Antibody Fv variants against a Corynebacterium DUF4259 protein

The target is a DUF4259 domain-containing protein from Corynebacterium.

Target sequence: MGAWDDAILTEEVNVDFLDEISELDTQDILEALEDACLLVVNQDNATEDEHLNGQAAATIAAIMFGAPYSAGQVLENYPFIRELVGEGSEALRGAAAQVLEEADVEYDLEAYLEALN

Starting Fv: VH: QVQLVESGGGVVRPGRSLRLSCAASGFTVSDSHMNWVRQAPGKGLEWVAYIHSEPDFTYYRDSVKGRFTISRDDSKNTLYLQMNSLRTEDTAVYYCAREEEFEVLEYYSRYTIAVWGLGTTVTVSS VL: DIVMTQSPLSLSVTPGEPASISCRSSQSKPPWMYLTRLDWYLQKPGHSPQLLIYLVSNRYSGVPDRFSGSGSGTEYTLKISRVEAEDVGVYYCMQSRFTPRTFGQGTKLEIK

A model of the two together, with the target as the first chain:
């Protein structure tokens, strides 16, 4: 079992997500991350793909707020993620924390949740 | 009251340049996301360019990229569109437009074009 | 580019009757998109465009409640519950999520 960020960010549906948002301008990327989190938070019937995108967005948000990362190849493939460090809003922080708190996964997410606190 | 007034349009030959100005009142141009949108005679609306408020990144439709430059002058509260290497296809009424922020949920907002100028006409013909 | 396709392109309505204009996006709604940046504008004859509806369903300040927007996925609709003479003009949908930002081709509304 590898690190959480490497696991979630390399899911096929999340590679598609990262590819799509990487072409947006920075403000639109930030809004896409918020959207992905809020969709999961506000909808009882989110699909598996929507949950996976929300968890990826919440993990990126945690990294933006100082969480450790080990997905080195992902960060090399998606350099825009480094540009987001320090740019997160309070709305994104709160939504991301809720997504990760509610995630039913076999990983220990405490470091990410602490960064979002 | 928020108001946008464009000027600088005219009739020019292909290959020439024009600079459009958009004088703003009732708000500070540098605090807003601003757009240029054009409308060819008898045609629909076409987005041309966008400038972000902070940082002031710029974006263009492909057909004008490298020829047009959106900019602003904070001391004059004015948005500009520098149009170089004009083509007959650039003939249109040009509108400047201001985005407004809408808080959809607490702490969660989006921006939408809400205020449009009066338009200035650019005609490119030989 | 995202193509926005409006239907119908022309509409003739008896005063007091409802009208409906659709807008179809060439982009499937991605699983991450919660608030769709889909807006509706009216351009009255001889005037600049004016915002009617933002983010699919929200009326802009001063817009009468006979205007409503709805939709999801690739299909969006502007409805006018009872058309009035002042509603004459060309209606545009616009997406502003992806660059370039794109408008529909417009729907001309006339009074019978």
């Amino acid at each position: 079992m590898g690190a959480w960020d490497d696991a979630i960010l390399t899911e096929e549906v999340n590679v598609d997500f990262l590819d799509e948002i990487s072409e947006l301008d920075t403000q639109d990327i930030l809004e896409a991350l918020e959207d992905a989190c809020l969709l999961v938070v506000n909808q009882d019937n989110a699909t598996e793909d929507e949950h996976l995108n929300g968890q990826a967005a919440a993990t990126i948000a945690a990294i933006m707020f100082g969480a450790p990362y080990s997905a080195g190849q992902v960060l090399e493939n998606y350099p825009f993620i480094r540009e987001l460090v320090g740019e997160g809003s309070e709305a994104l922080r709160g939504a991301a924390a809720q997504v990760l708190e509610e995630a039913d996964v076999e990983y220990d997410l405490e470091a990410y949740l602490e960064a979002l606190n | 009251q928020v108001q946008l007034v464009e000027s600088g349009g005219g009739v020019v030959r292909p290959g020439r340049s024009l600079r459009l100005s958009c004088a703003a009142s009732g708000f500070t141009v540098s605090d807003s996301h601003m757009n240029w949108v054009r409308q060819a005679p008898g045609k629909g609306l076409e987005w041309v360019a966008y400038i972000h408020s902070e940082p002031d990144f710029t974006y263009y439709r492909d057909s004008v990229k490298g020829r047009f430059t959106i900019s602003r002058d904070d001391s004059k509260n004015t948005l500009y569109l520098q149009m170089n290497s004009l083509r007959t296809e650039d003939t249109a009424v040009y509108y400047c437009a201001r985005e407004e922020e809408f808080e959809v949920l607490e702490y969660y907002s989006r921006y939408t074009i809400a205020v449009w100028g009066l338009g200035t006409t650019v005609t490119v013909s030989s | 580019d995202i193509v926005m396709t409006q239907s119908p392109l022309s509409l003739s309505v008896t005063p007091g009757e409802p009208a409906s204009i659709s807008c179809r996006s060439s982009q499937s709604k991605p699983p991450w998109m919660y608030l769709t940046r889909l807006d509706w504008y009216l351009q009255k004859p001889g005037h600049s465009p004016q915002l009617l509806i933002y983010l699919v369903s929200n009326r802009y300040s001063g817009v009468p409640d006979r205007f409503s927007g709805s939709g999801s996925g690739t299909e969006y609709t502007l409805k006018i519950s009872r058309v009035e003479a002042e509603d004459v003009g060309v209606y545009y949908c616009m997406q502003s999520r992806f660059t370039p930002r794109t408008f529909g081709q417009g729907t001309k509304l006339e009074i019978k």

All structures and binding outcomes described here are computed predictions, not measurements.

Q: What does H:Y111H do in CDR-H3? (H: and L: mark the binder's heavy and light chains, target residues have no prefix, and each chain is numbered sequentially.)

A: The variant is about as good a predicted binder as the start. Tyrosine and histidine both only graze target E31, which suggests that little depends on this ring. Elsewhere, L:R97 stops packing against D28. The starting design remains the incumbent, the best design so far.

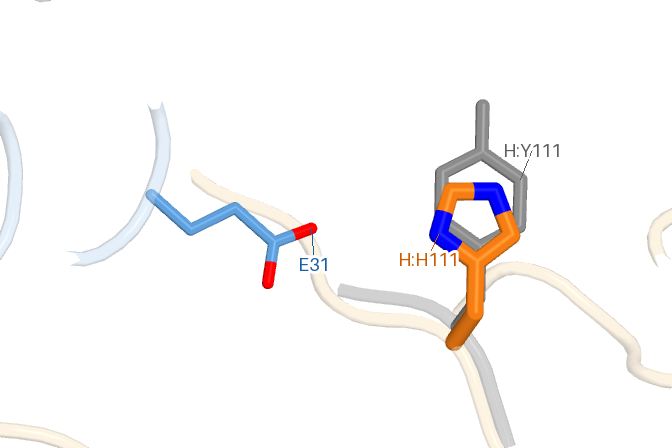
H:Y111H is shown near target E31, with the old side chain in gray, the new one in orange and the target in blue. In every panel, a dashed line is a polar contact in that particular model; the text counts only contacts that most of the models share.

Q: How does L:P31Y fare in CDR-L1?

A: It gives a far poorer predicted binder. L:P31 rests against target D49 and E50, whereas the tyrosine variant cannot be placed on the target with confidence. Proline is compact and restricts the backbone, so the mutation may crowd the site or loosen the loop.

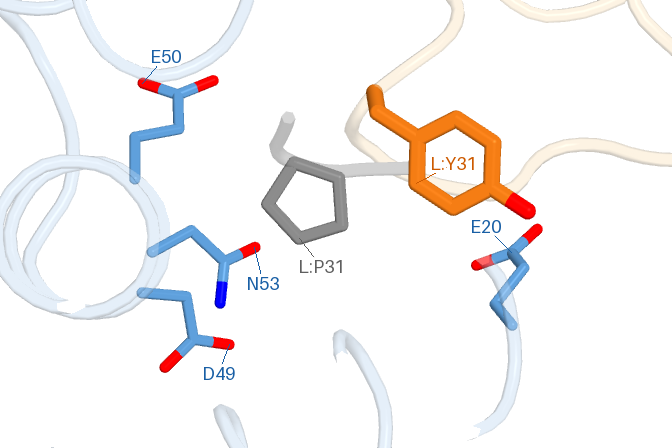
L:P31Y is overlaid on the incumbent's pose beside target E20, D49, E50 and N53.

Q: What about L:Y34P, further along the same loop?

A: This variant is also a far poorer predicted binder. L:Y34 lies against target D35, L38 and L39, and its backbone hydrogen bonds to D35. With proline, no reliable complex emerges. A plausible cause is the loss of a broad ring covering the leucines of this helix, perhaps compounded by proline's rigid backbone.

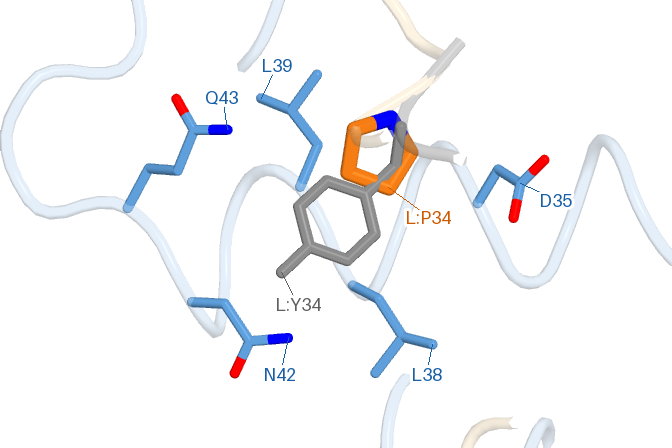
L:Y34P is shown with target D35, L38, L39, N42 and Q43.

Q: What follows from L:R37K in CDR-L1?

A: The result is a far better predicted binder, and it becomes the incumbent. Arginine forms salt bridges with target D28 and E31, and lysine keeps them. Meanwhile, L:Q27 loses its hydrogen bond to E20, and L:R97 loses its packing against D28 and its hydrogen bond to that residue's backbone. Lysine's smaller charged group may fit this acidic patch more easily, but the contacts do not explain the gain.

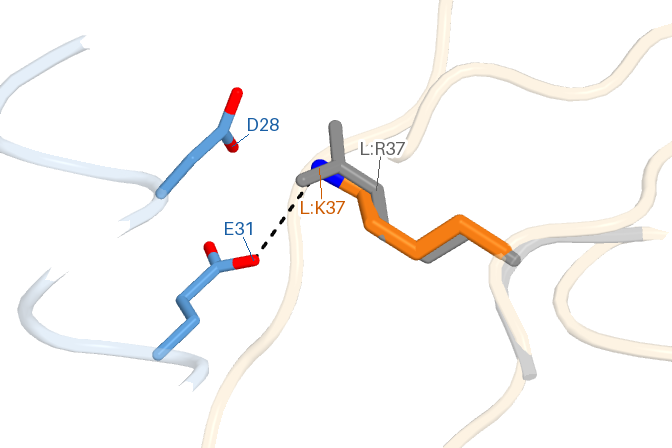
L:R37K is shown with target D28 and E31.

Q: With L:R37K in place, what does H:H33N do in CDR-H1?

A: It makes a better predicted binder. Histidine only brushes target Q27, while asparagine forms a hydrogen bond with it. Side-chain amides can both donate and accept hydrogen bonds, so this pairing probably accounts for the gain. The incumbent now carries L:R37K + H:H33N.

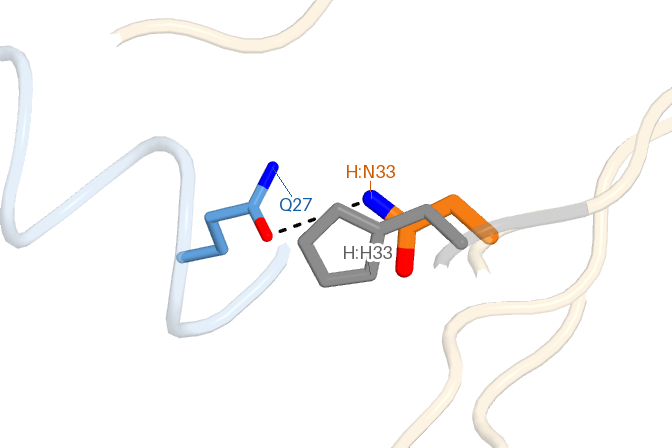
H:H33N is shown beside target Q27.

Q: How does H:Y108N in CDR-H3 compare?

A: It is a poorer predicted binder than the incumbent. The tyrosine packs against target E34, L38 and A91 and hydrogen bonds to the A91 backbone. Asparagine still meets E34 and L38 but no longer reaches A91. H:R110 also loses its hydrogen bond to the E31 backbone, while L:R97 gains a salt bridge with D35. The tyrosine's reach appears to matter, and it stays.

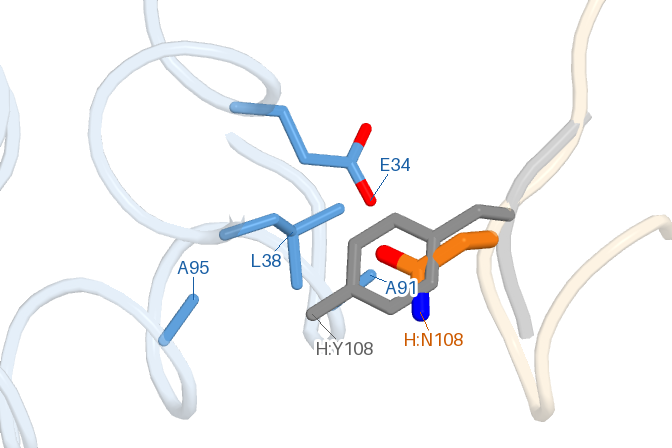
H:Y108N is shown with target E34, L38, A91 and A95.

Q: And H:Y107L, its neighbor in the loop?

A: Predicted binding is essentially unchanged. Either side chain makes only glancing contact with target A91, and H:Y108 gives up its packing against E34 at no evident cost. Adjacent tyrosines can thus play quite different parts. The mutation is not carried forward.

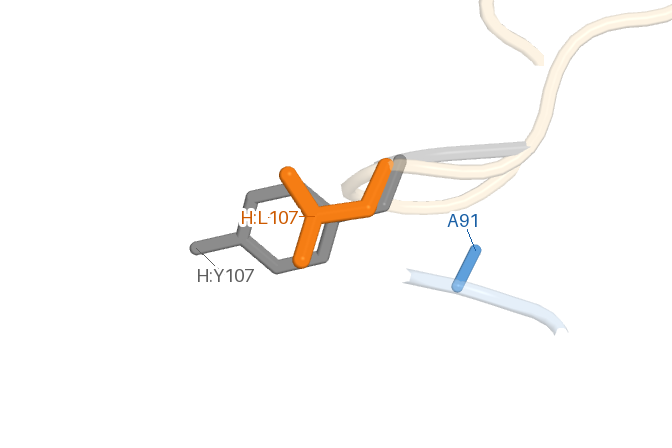
H:Y107L is shown near target A91.

Q: What happens with L:L35K in CDR-L1?

A: A far poorer predicted binder results. The backbone of L:L35 hydrogen bonds to target D35, but the lysine hardly meets that residue. H:Y108 loses its contacts with E34 and A91 and hydrogen bonds to D35 instead, and L:R97 gains a salt bridge with D35. These shifts suggest that leucine helps position the loop. A nearby acid is not reason enough to add positive charge.

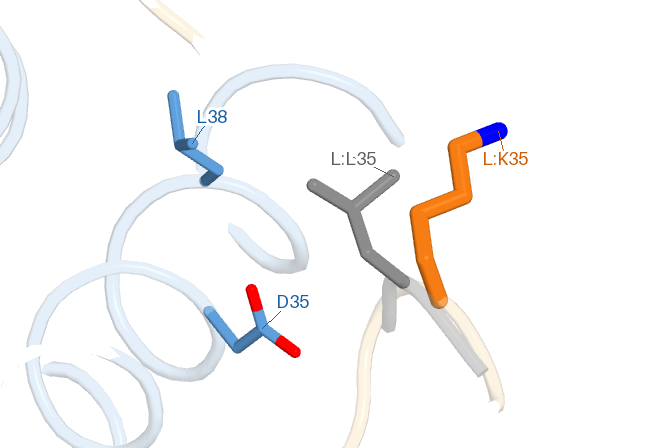
L:L35K is shown with target D35 and L38.

Q: What is the effect of L:K29N, earlier in CDR-L1?

A: The variant is a much poorer predicted binder. The lysine only skims target L39 and E50, and asparagine has no lasting contact with the target. L:W32 also stops packing against N53. Such small changes do not fully explain so large a drop. The lysine may support the loop's shape or attract the acidic target from a distance.

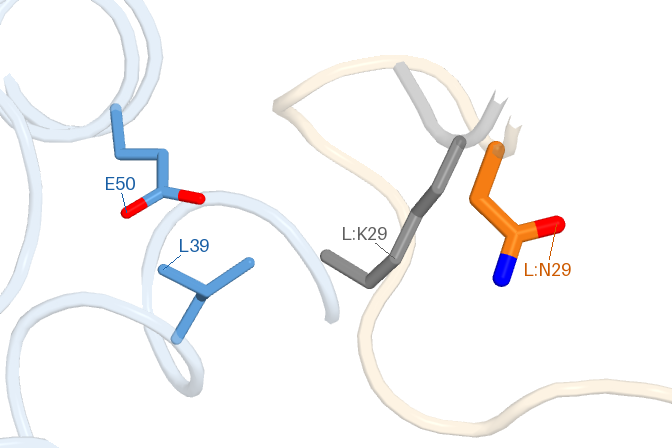
L:K29N is shown with target L39 and E50.

Q: How does H:H52R fare in CDR-H2?

A: It yields a better predicted binder and joins L:R37K + H:H33N in the incumbent. Histidine packs against target Q27 and hydrogen bonds to it. Arginine keeps the packing and trades the hydrogen bond for salt bridges with D25 and D28. Elsewhere, H:N33 loses its hydrogen bond to Q27, and L:K37 its salt bridge with D28. A long, positive side chain reaching these aspartates seems to outweigh the losses.

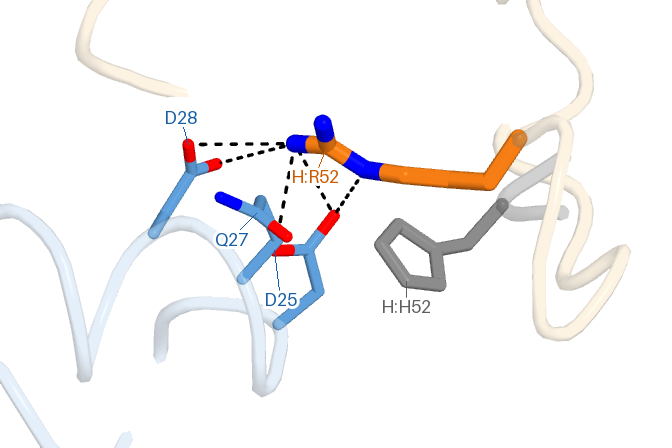
H:H52R is shown with target D25, Q27 and D28.

Q: What does L:Y34K do to this incumbent?

A: It turns it into a far poorer predicted binder. Here L:Y34 packs against target N42 as well as D35, L38 and L39, and retains its backbone hydrogen bond to D35. The lysine variant has no dependable placement. A flexible, charged side chain is probably a poor substitute for a ring on this partly nonpolar surface.

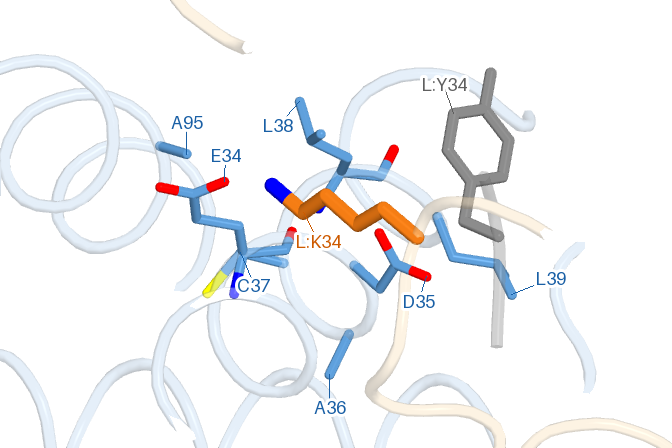
L:Y34K is overlaid on the incumbent's pose among target residues including E34, D35, L38 and L39.

Q: What comes of H:Y111F in CDR-H3?

A: The variant is neither a better nor a poorer predicted binder to any clear degree. Tyrosine lightly touches target Q27 and E31, while phenylalanine packs against Q27. Together with the histidine variant, this suggests that the hydroxyl is dispensable and that several rings will serve. The incumbent keeps H:Y111.

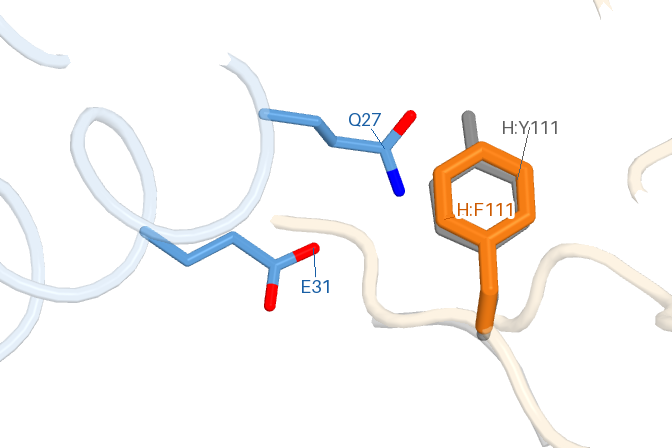
H:Y111F is shown with target Q27 and E31.

Q: How does L:Y34P behave on the background of L:R37K + H:H33N + H:H52R?

A: Once again it is a far poorer predicted binder. The incumbent's contacts with target D35, L38, L39 and N42 give way to a complex too uncertain to interpret. The mutations accepted elsewhere apparently do not relieve the dependence on this tyrosine.

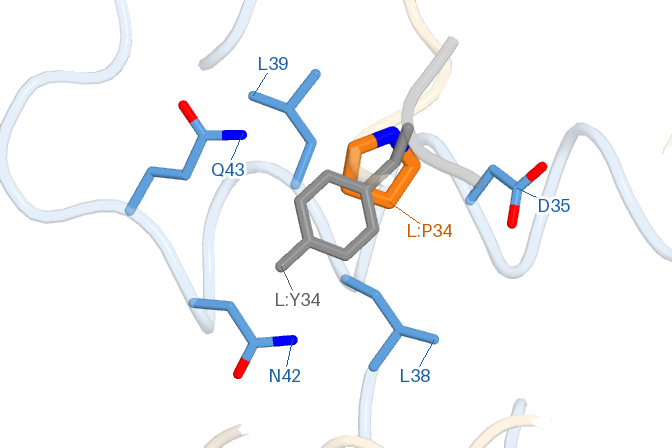
L:Y34P is shown beside target D35, L38, L39, N42 and Q43.

Q: What about L:M33I, one residue earlier in CDR-L1?

A: This too makes a much poorer predicted binder. Methionine has only marginal contact with target D35 and L39, yet with isoleucine the Fv finds no convincing position. Direct contacts do not explain this. Isoleucine branches close to the backbone and might distort the loop between L:W32 and L:Y34, both of which press against the target.

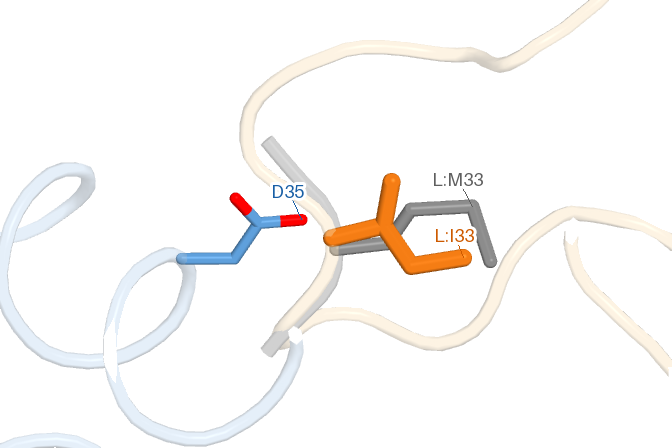
L:M33I is shown near target D35.

Q: Where does L:Y34I stand against the incumbent?

A: It is by far the poorer predicted binder. The tyrosine's packing across target D35, L38, L39 and N42 has no trustworthy counterpart, because the variant's placement is uncertain. Isoleucine is nonpolar like the target's leucines, so hydrophobicity alone seems insufficient. The ring's size and flat shape may be what count.

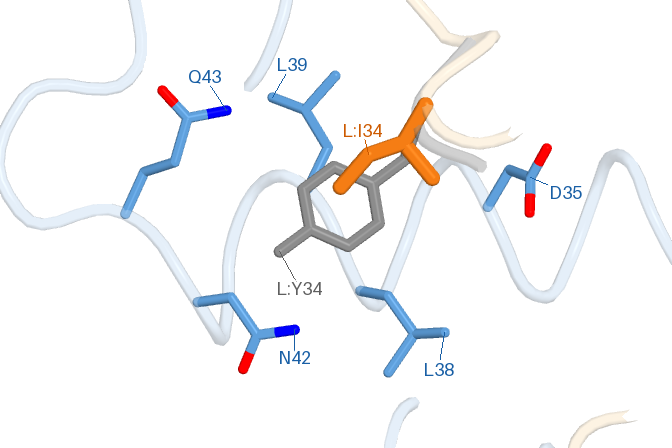
L:Y34I is shown with target D35, L38, L39, N42 and Q43.

Q: What does L:Y34N do at the same position?

A: The outcome is a far poorer predicted binder, and the incumbent stands. Asparagine could in principle hydrogen bond to target D35 or N42, but no reliable binding arrangement appears. Like proline, lysine and isoleucine, it lacks the aromatic surface that covers L38 and L39, which is the simplest explanation fitting all four.

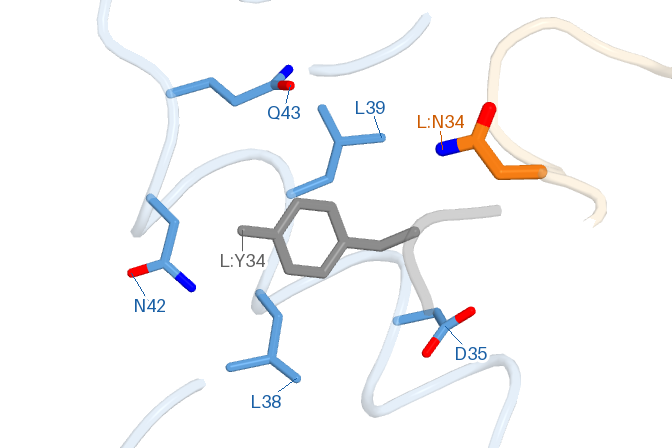
L:Y34N is overlaid on the incumbent's pose beside target D35, L38, L39, N42 and Q43.

The best design overall carries L:R37K + H:H33N + H:H52R and is a far better predicted binder than the start, with a confidently modelled interface.

Final Fv: VH: QVQLVESGGGVVRPGRSLRLSCAASGFTVSDSNMNWVRQAPGKGLEWVAYIRSEPDFTYYRDSVKGRFTISRDDSKNTLYLQMNSLRTEDTAVYYCAREEEFEVLEYYSRYTIAVWGLGTTVTVSS VL: DIVMTQSPLSLSVTPGEPASISCRSSQSKPPWMYLTKLDWYLQKPGHSPQLLIYLVSNRYSGVPDRFSGSGSGTEYTLKISRVEAEDVGVYYCMQSRFTPRTFGQGTKLEIK

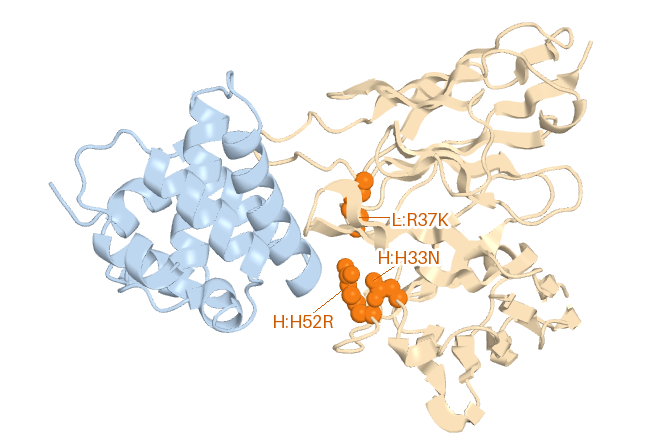
The whole final complex is shown with the target in pale blue, the binder in pale orange and the side chains changed by L:R37K + H:H33N + H:H52R as orange spheres.

Against this target, the predictions favor a CDR-L1 that lays aromatic rings on the helices. L:Y34 covers L38 and L39, and the backbones of L:Y34 and L:L35 hydrogen bond to D35. L:W32 sits among F17, E20, I21, A32, A36 and N53, while L:F98 of CDR-L3 meets E20 and L24, although neither is tested by mutation. On the heavy chain, H:Y108 is preferred to asparagine, apparently because it spans from E34 and L38 to A91.

The predictions also favor well-placed positive side chains facing target D25, D28, E31, E34 and D35. H:R52, H:R110, L:K37 and L:R97 supply them, with lysine strongly preferred to arginine at L:37. Asparagine is favored over histidine at H:33 when introduced, though its hydrogen bond to Q27 is absent from the final complex. H:107 and H:111 tolerate the substitutions tried, without benefit.

The changes to avoid, by these predictions, are removing the ring at L:34 or H:108, putting a bulky ring at L:31, and replacing L:L35 with a positive charge. L:K29 and L:M33 are also best kept, since a residue in this loop can matter greatly to predicted binding while scarcely touching the target.